# Shaping a nanobody against a Duganella histidine kinase

The target is a histidine kinase from an unclassified Duganella, possibly a single domain of it.

Target sequence: MKLLKNLGFGILLSCALLSPVLAGDKGSRDEAVSLTKKAVAFFGANGGAKTYAEINSNPERFVDRDLYVYVIDTKGIILAHGATPKVIGKDLSQVRDADGTYFVQQIIALVTANKAGWVDYKWVNPVTKQIESKSTYVEPIDGLGFAVGVYR

Starting nanobody, numbered sequentially along the chain: QVQLQESGGGLVQAGGSLRLSCAASGRTSDIPSMGWFRQAPGKEREFVATVVFIVDFIVYADFVKGRFTLSRDNAKNMVYLQMNSLKPEDTAVYYCGAKVGLSLAPTPESYDYWGQGTQVTVSS

Folding the sequences together gives this model.
Amino acid sequence: MKLLKNLGFGILLSCALLSPVLAGDKGSRDEAVSLTKKAVAFFGANGGAKTYAEINSNPERFVDRDLYVYVIDTKGIILAHGATPKVIGKDLSQVRDADGTYFVQQIIALVTANKAGWVDYKWVNPVTKQIESKSTYVEPIDGLGFAVGVYR
Amino acid sequence: QVQLQESGGGLVQAGGSLRLSCAASGRTSDIPSMGWFRQAPGKEREFVATVVFIVDFIVYADFVKGRFTLSRDNAKNMVYLQMNSLKPEDTAVYYCGAKVGLSLAPTPESYDYWGQGTQVTVSS
Repeated sequence: MKLLKNLGFGILLSCALLSPVLAGDKGSRDEAVSLTKKAVAFFGANGGAKTYAEINSNPERFVDRDLYVYVIDTKGIILAHGATPKVIGKDLSQVRDADGTYFVQQIIALVTANKAGWVDYKWVNPVTKQIESKSTYVEPIDGLGFAVGVYR
Repeated sequence: QVQLQESGGGLVQAGGSLRLSCAASGRTSDIPSMGWFRQAPGKEREFVATVVFIVDFIVYADFVKGRFTLSRDNAKNMVYLQMNSLKPEDTAVYYCGAKVGLSLAPTPESYDYWGQGTQVTVSS
């Protein structure tokens, strides 16, 4: 396979982020769902306290490029966050994204209805350090929302 | 109540640098974000940079990325804007703003408190 070798020099300057961002730099929607289900399975086997500790402190298990897991309860309290430890324990139900969206309230609605789904909002990308559009998959379990988003 | 006071404006030649300061006083413990806006004559106030404490990072408007650096000193309740490689187009009154709400919107309407502004003039 010589395709990437032949492209590497031509992409160097203008695409250090982009062409090296090839399929491998940004997570996909399917990858976000898989990572979410991995965290949900771990929760089912190990309970909350161990799961939150792993999400918060073990990036090898629950962080993958710009994909990370967070867990939120029906009060809007962040119980675990793989990218931004400062939000852990905080109520984000009244936070509005850059477009004015109350995205945590939408997540709470999915959890309360016990339905998986997607929530769109703008948030910081921990890799680029920029506010970007994000689509976040939410899977409910036991009154908790397990969430992984993809940046576009 | 929160009071904001800007300083550090002035006249500088194109290519030069200035460092703006914003001192916050009053009930500052509940401020989740502070930032800089600017207003040129005949134009609307536009976003320059903000520090968003809840996510612990700094956001810049596209036009200033790479030339300006926002920093903060939490012990002194200060934010700074280091402006390098200044252009005549950067001439404006620069305002410090603070939010008490949890909006991440980079618009003037999302800010609750404003300083009185400091003039930056960049001569060609």

Every structure here is computed, and every binding outcome is inferred from those structures rather than measured.

## CDR2 and its partners on the target

Round 1 tests F53W+S103Y. Relative to the starting design, our first template, it is predicted to bind worse. Originally, binder Phe53 in CDR2 only grazes target Lys86, and binder Ser103 in CDR3 grazes target Arg96 and Asp97. The variant has no reliable placement on the target. The larger rings may be hard to accommodate, but we cannot tell which matters.

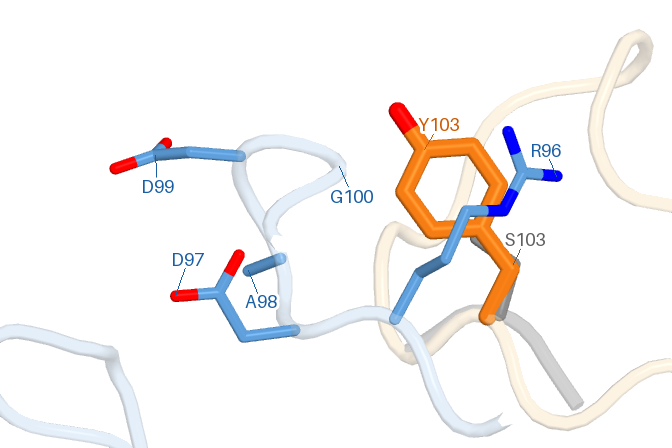
S103Y beside target residues Arg96 to Gly100, with the old side chain gray, the new one orange and the target blue. These views use one predicted model apiece and draw its polar contacts as dashes; a bond that most other predictions lack is treated as absent in the text.

Round 2 tests F53P. Versus the template, it is predicted to bind better. Binder Pro53 gives up the light touch on target Lys86 and makes no lasting contact, while binder Val55 gains target Thr84 and binder Leu104 gains target Val95. Proline restricts the backbone, so the benefit may come from loop shape. This variant becomes the template.

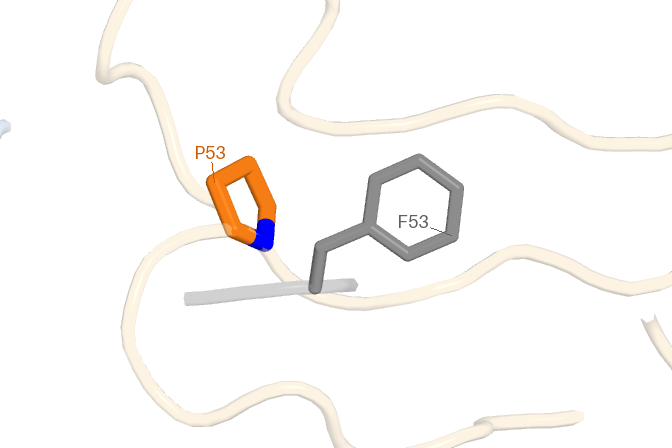
F53P, with the old binder laid onto the new pose and no target residue close enough to draw.

In round 3, variant F57I+I58T behaves as a weaker binder in the prediction. Binder Ile57 rests on target Val124, as the phenylalanine did, and binder Thr58 brushes target Lys129 where the isoleucine had no stable partner. These small differences do not explain the decline, and the template stays.

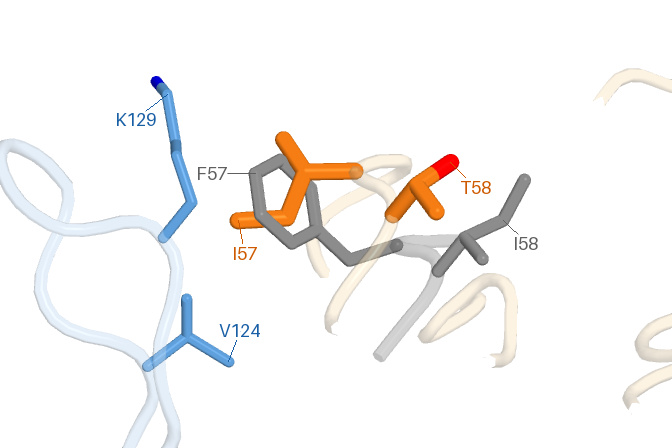
F57I+I58T with target Val124 and Lys129.

Round 4 tests P32I+V55L, which is expected to bind worse than the template. Binder position 32, in CDR1, has no regular contact before or after. Binder Val55 lies against target Thr84, Val87 and Trp123; leucine keeps Thr84 and Trp123 but loses Val87, while binder Ile54 picks up target Leu92. Either the longer side chain or the loss of a rigid proline could be responsible, and the pair is dropped.

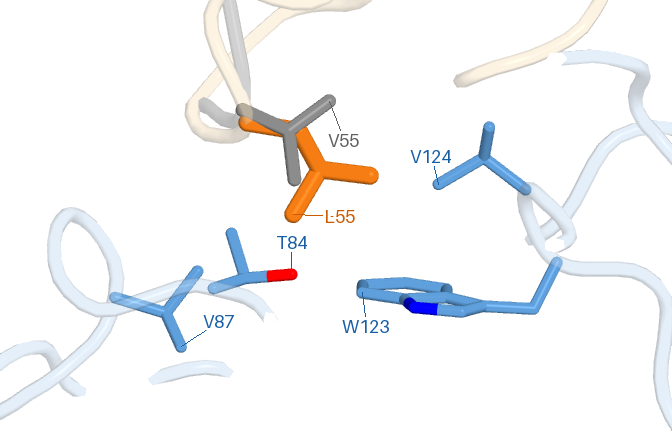
V55L with target Thr84, Val87, Trp123 and Val124.

Round 5 tests V55L+F57I+A105L. Versus the template, it is predicted to bind better, and the pose shifts. Binder Leu55 keeps target Trp123 and trades Thr84 and Val87 for Val124. Binder Ile57 reaches target Ile131 as well as Val124. Where binder Ala105 sat against target Ala98, leucine skims the target loop from Arg96 to Gly100.

Elsewhere, binder Ile54 gains target Lys90, and binder Ser103 leans on target Arg96 and hydrogen-bonds to its backbone. Binder Val59 leaves target Ile131, and binder Leu102 loses both target Gln94 and its backbone bond to Arg96. V55L and F57I each appeared in a losing pair, so their value may depend on context, and no single mutation can take the credit. All three enter the template.

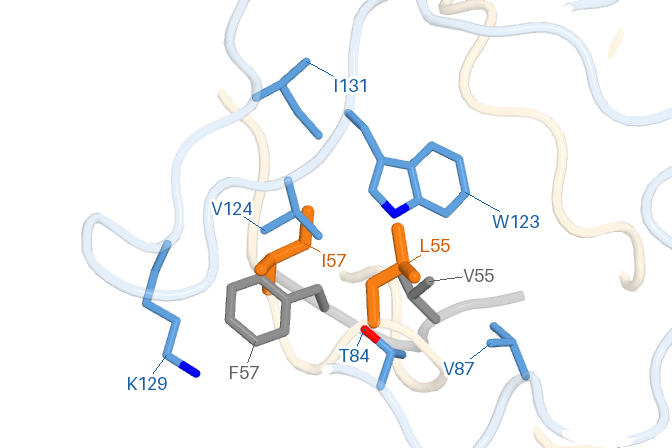
V55L+F57I among target Thr84, Val87, Trp123, Val124, Lys129 and Ile131.

## The nonpolar side chains of CDR2 and CDR3

In round 6, variant L102Q+L105R is modelled as a severely compromised binder. In the template, binder Leu102 covers target Val95 and binder Leu105 skims the adjoining loop, whereas the variant finds no dependable pose. Glutamine is a poorer partner for valine, and arginine may be repelled by target Arg96, though neither effect is isolated here.

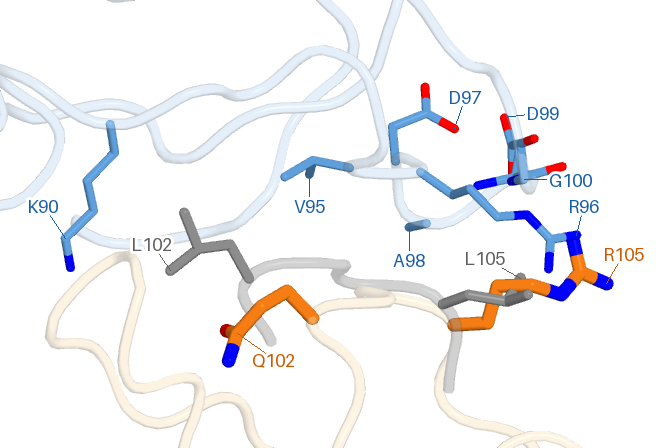
L102Q+L105R with target Lys90 and the stretch from Val95 to Gly100.

Round 7 tests I54V+L104W. Relative to the template, its predicted binding is far worse. Binder Ile54 normally nestles among target Lys86, Val87 and Lys90. Binder Leu104 lies against target Asp97 and Trp123, and its backbone hydrogen-bonds to that of target Arg96. The variant cannot be placed with confidence. Valine may underfill one site, or tryptophan may overfill the other.

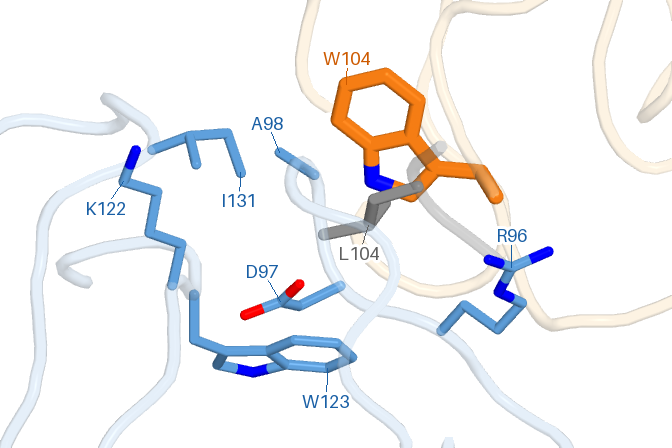
L104W, with the variant laid onto the earlier design's pose, near target Arg96, Asp97, Trp123 and Ile131.

Round 8 tests I54F+L55R+L105I. Versus the template, it is computed to bind far worse. No trustworthy pose remains to show what replaces the contacts of binder Ile54 with the target helix, binder Leu55 with target Trp123 and Val124, or binder Leu105 with the target loop. Arginine is a plausible culprit, since burying a charge against nonpolar groups is costly, but the other mutations may contribute.

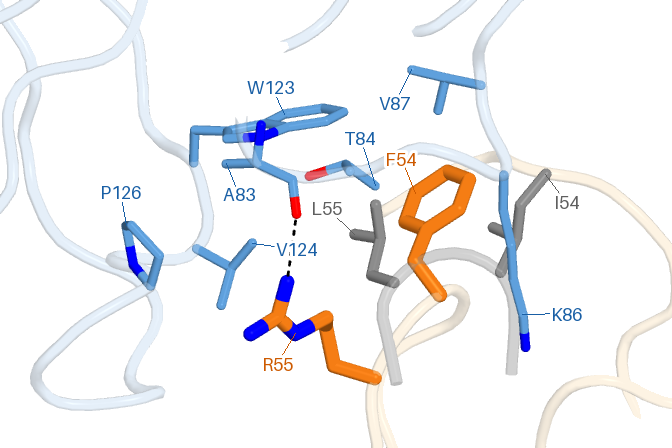
I54F+L55R near target Thr84, Lys86, Val87, Trp123 and Val124.

In round 9, variant I54F+L55R+P106L behaves as a much weaker binder in the prediction. Binder Phe54 sits on target Thr84 and Trp123 instead of Lys86, Val87 and Lys90. Binder Arg55 abandons target Trp123 and Val124 for a hydrogen bond to the backbone of Ala83, and binder Leu106 lacks the proline's contact with target Ala98. Binder Val59 takes over target Ile131 from binder Ile57, and binder Leu102 loses target Val95. Both variants carrying I54F+L55R fare badly, which suggests that this surface prefers aliphatic side chains.

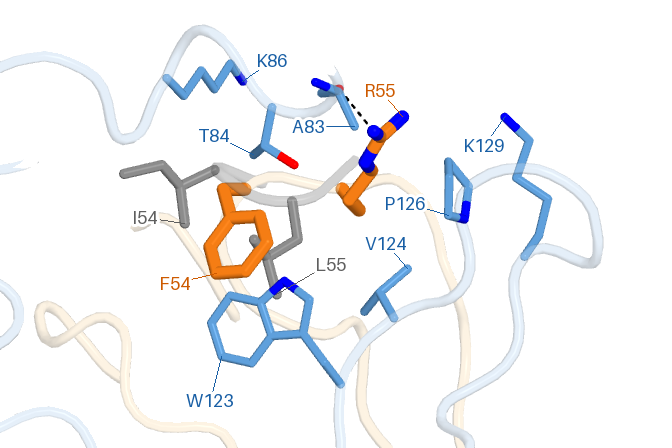
I54F+L55R near target Ala83, Thr84, Lys86, Trp123 and Val124.

Round 10 tests L55V+S103L+L104I, which is expected to bind far worse than the template. Its position on the target is uncertain, so we reason from the old contacts. Valine shortens the binder's reach toward target Trp123 and Val124. Leucine at binder position 103 has no hydroxyl to offer the backbone of target Arg96. Isoleucine at binder position 104 branches close to the main chain and might disturb the backbone pairing with that same arginine. The round 5 design remains the template.

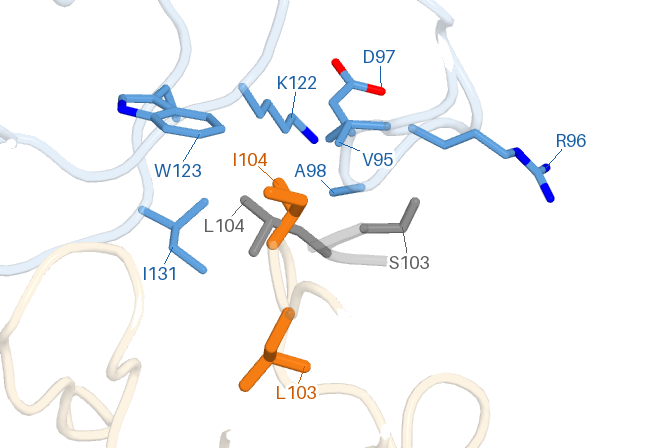
S103L+L104I with target Val95 to Ala98, Lys122, Trp123 and Ile131.

## CDR3 along the target's Arg96 loop

Round 11 tests L105V. Versus the template, it is predicted to bind about equally well. Binder Val105 skims target Arg96 to Gly100 just as leucine does. Binder Leu55 gains target Leu92 and Val95, and binder Asp56 gains target Lys86, while binder Ser103 loses its hydrogen bond to target Arg96. Position 105 apparently tolerates a smaller nonpolar side chain, but the template keeps leucine.

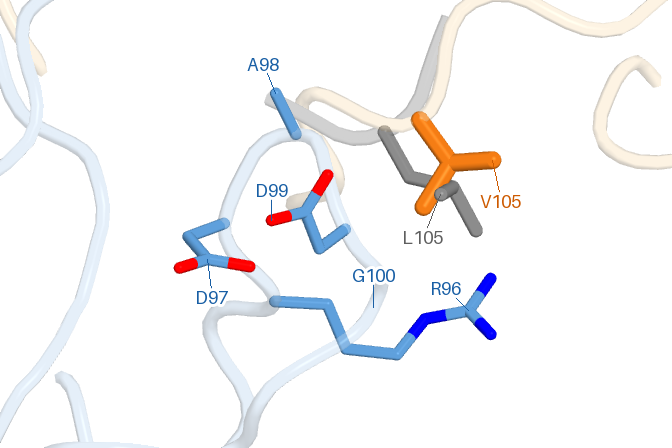
L105V beside the target loop from Arg96 to Gly100.

In round 12, variant L105K is modelled as a poorer binder. Binder Lys105 makes firmer contact with target Gly100 than leucine did, but brings its positive charge close to target Arg96. Binder Ser103 loses its hydrogen bond, and binder Pro106 leaves target Ala98. Valine gives up the same bond without penalty, so charge repulsion or the lost packing is the likelier cause. Note that the target loop also holds Asp97 and Asp99: nearby acids do not guarantee a lysine a salt bridge. Leucine stays.

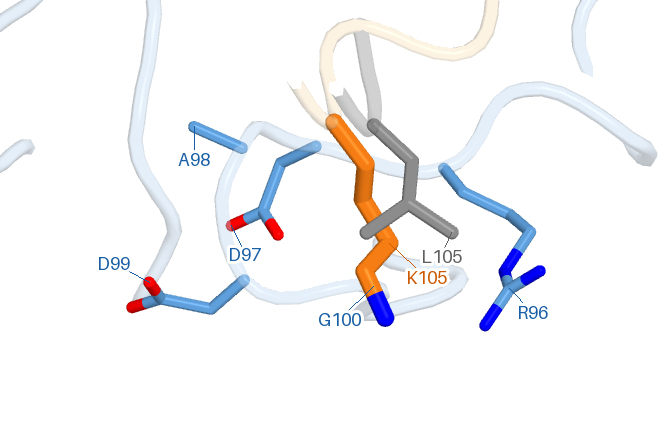
L105K beside target Arg96, Asp97, Ala98, Asp99 and Gly100.

Round 13 tests P106N+S110T. Relative to the template, it is expected to bind better. Binder Pro106 rested on target Ala98, whereas asparagine has no persistent partner, and binder position 110 has none before or after. The contacts do not explain the gain, although removing proline might let CDR3 settle differently. Both mutations join the template.

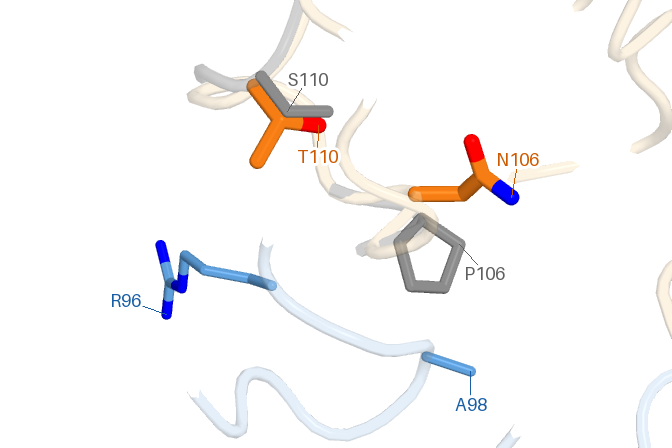
P106N+S110T with target Arg96 and Ala98.

Round 14 tests L102K+E109L+T110A. Versus the template, it is computed to bind far worse. In this template binder Leu102 lies against target Lys90, while binder Glu109 and Thr110 make no sustained contact. The variant yields no convincing pose. Setting one lysine against another is a reasonable suspect, though the other mutations could alter the loop's shape.

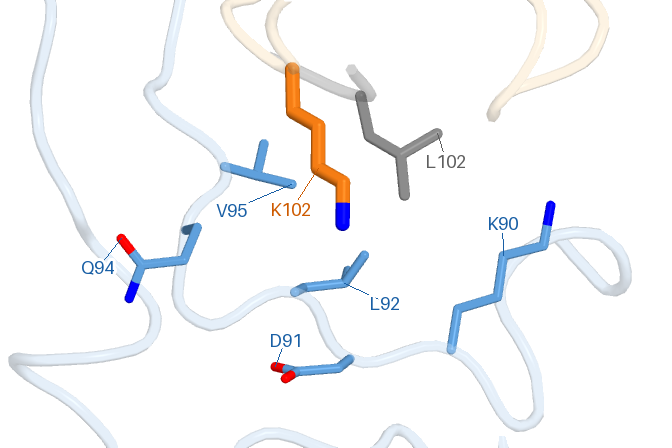
L102K with target Lys90, Asp91, Leu92, Gln94 and Val95.

In round 15, variant L104Y+L105K behaves as a greatly weakened binder in the prediction. In the template, the backbones of binder Leu104 and Leu105 hydrogen-bond to those of target Arg96 and Asp97, respectively. The first leucine also rests on target Asp97 and Trp123, and the second on Gly100. The variant has no reliable placement. The lysine was already unfavorable alone, and a bulky tyrosine may compound the problem. The template is unchanged.

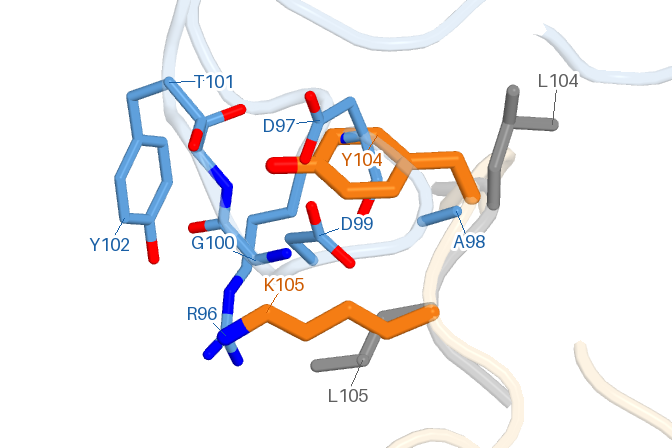
L104Y+L105K, with the variant laid onto the earlier design's pose, beside target residues Arg96 to Tyr102.

## CDR1 and the base of CDR3

Round 16 tests D30S+M34R+K99R. Relative to the template, it is predicted to bind better. None of these binder positions holds a stable target contact before or after. Elsewhere, binder Leu104 gains target Ile131 and binder Leu105 settles against target Arg96, while binder Ser103 loses its packing and hydrogen bond there. The effect seems indirect, perhaps through loop support or overall charge, and cannot be assigned to one mutation. All three are kept.

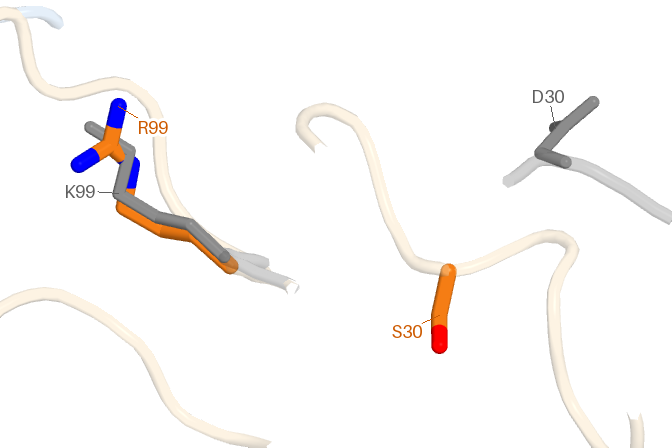
D30S+K99R, with the old binder laid onto the new pose and no target residue close enough to draw.

## The interface as a whole

The round 16 design is the best overall. It carries D30S+M34R+F53P+V55L+F57I+K99R+A105L+P106N+S110T and is predicted to bind far better than the start, with a confidently modelled interface.

Final sequence: QVQLQESGGGLVQAGGSLRLSCAASGRTSSIPSRGWFRQAPGKEREFVATVVPILDIIVYADFVKGRFTLSRDNAKNMVYLQMNSLKPEDTAVYYCGARVGLSLLNTPETYDYWGQGTQVTVSS

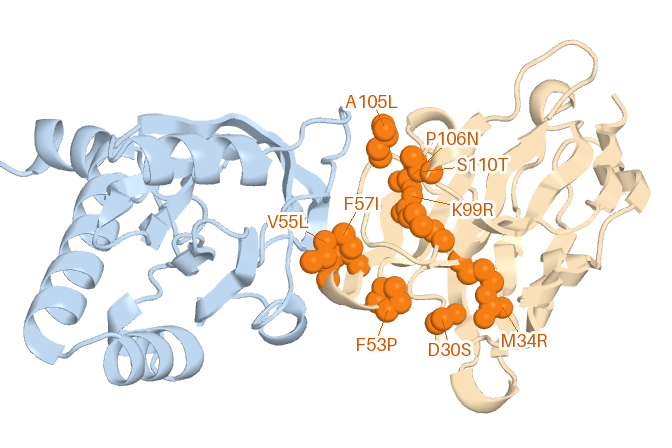
The whole final complex, with the target pale blue, the binder pale orange and side chains that differ from the start as orange spheres.

The predictions favor medium-sized aliphatic side chains on two binder loops. In CDR2, Ile54 meets target Lys86, Val87 and Lys90; Leu55 covers target Trp123 and Val124; and Ile57 lies on target Val124, Lys129 and Ile131. Proline is favored at binder position 53, where it is the only mutation shown to help alone, and in the final model its backbone hydrogen-bonds to target Lys86.

In CDR3, they favor Leu102 against target Val95, Leu104 against target Asp97, Trp123 and Ile131, and Leu105 against target Arg96 and Gly100. Valine at 105 does about as well in an earlier template. The backbone hydrogen bonds from binder positions 104 and 105 to target Arg96 and Asp97 look worth preserving, and positions outside the contact surface are worth varying.

The predictions disfavor lysine at binder position 105. They also disfavor variants with aromatic rings at 54 or 104, isoleucine at 104, bulky residues at 103, arginine at 55 or 105, and polar or charged residues at 102, although these warnings rest on combined mutations.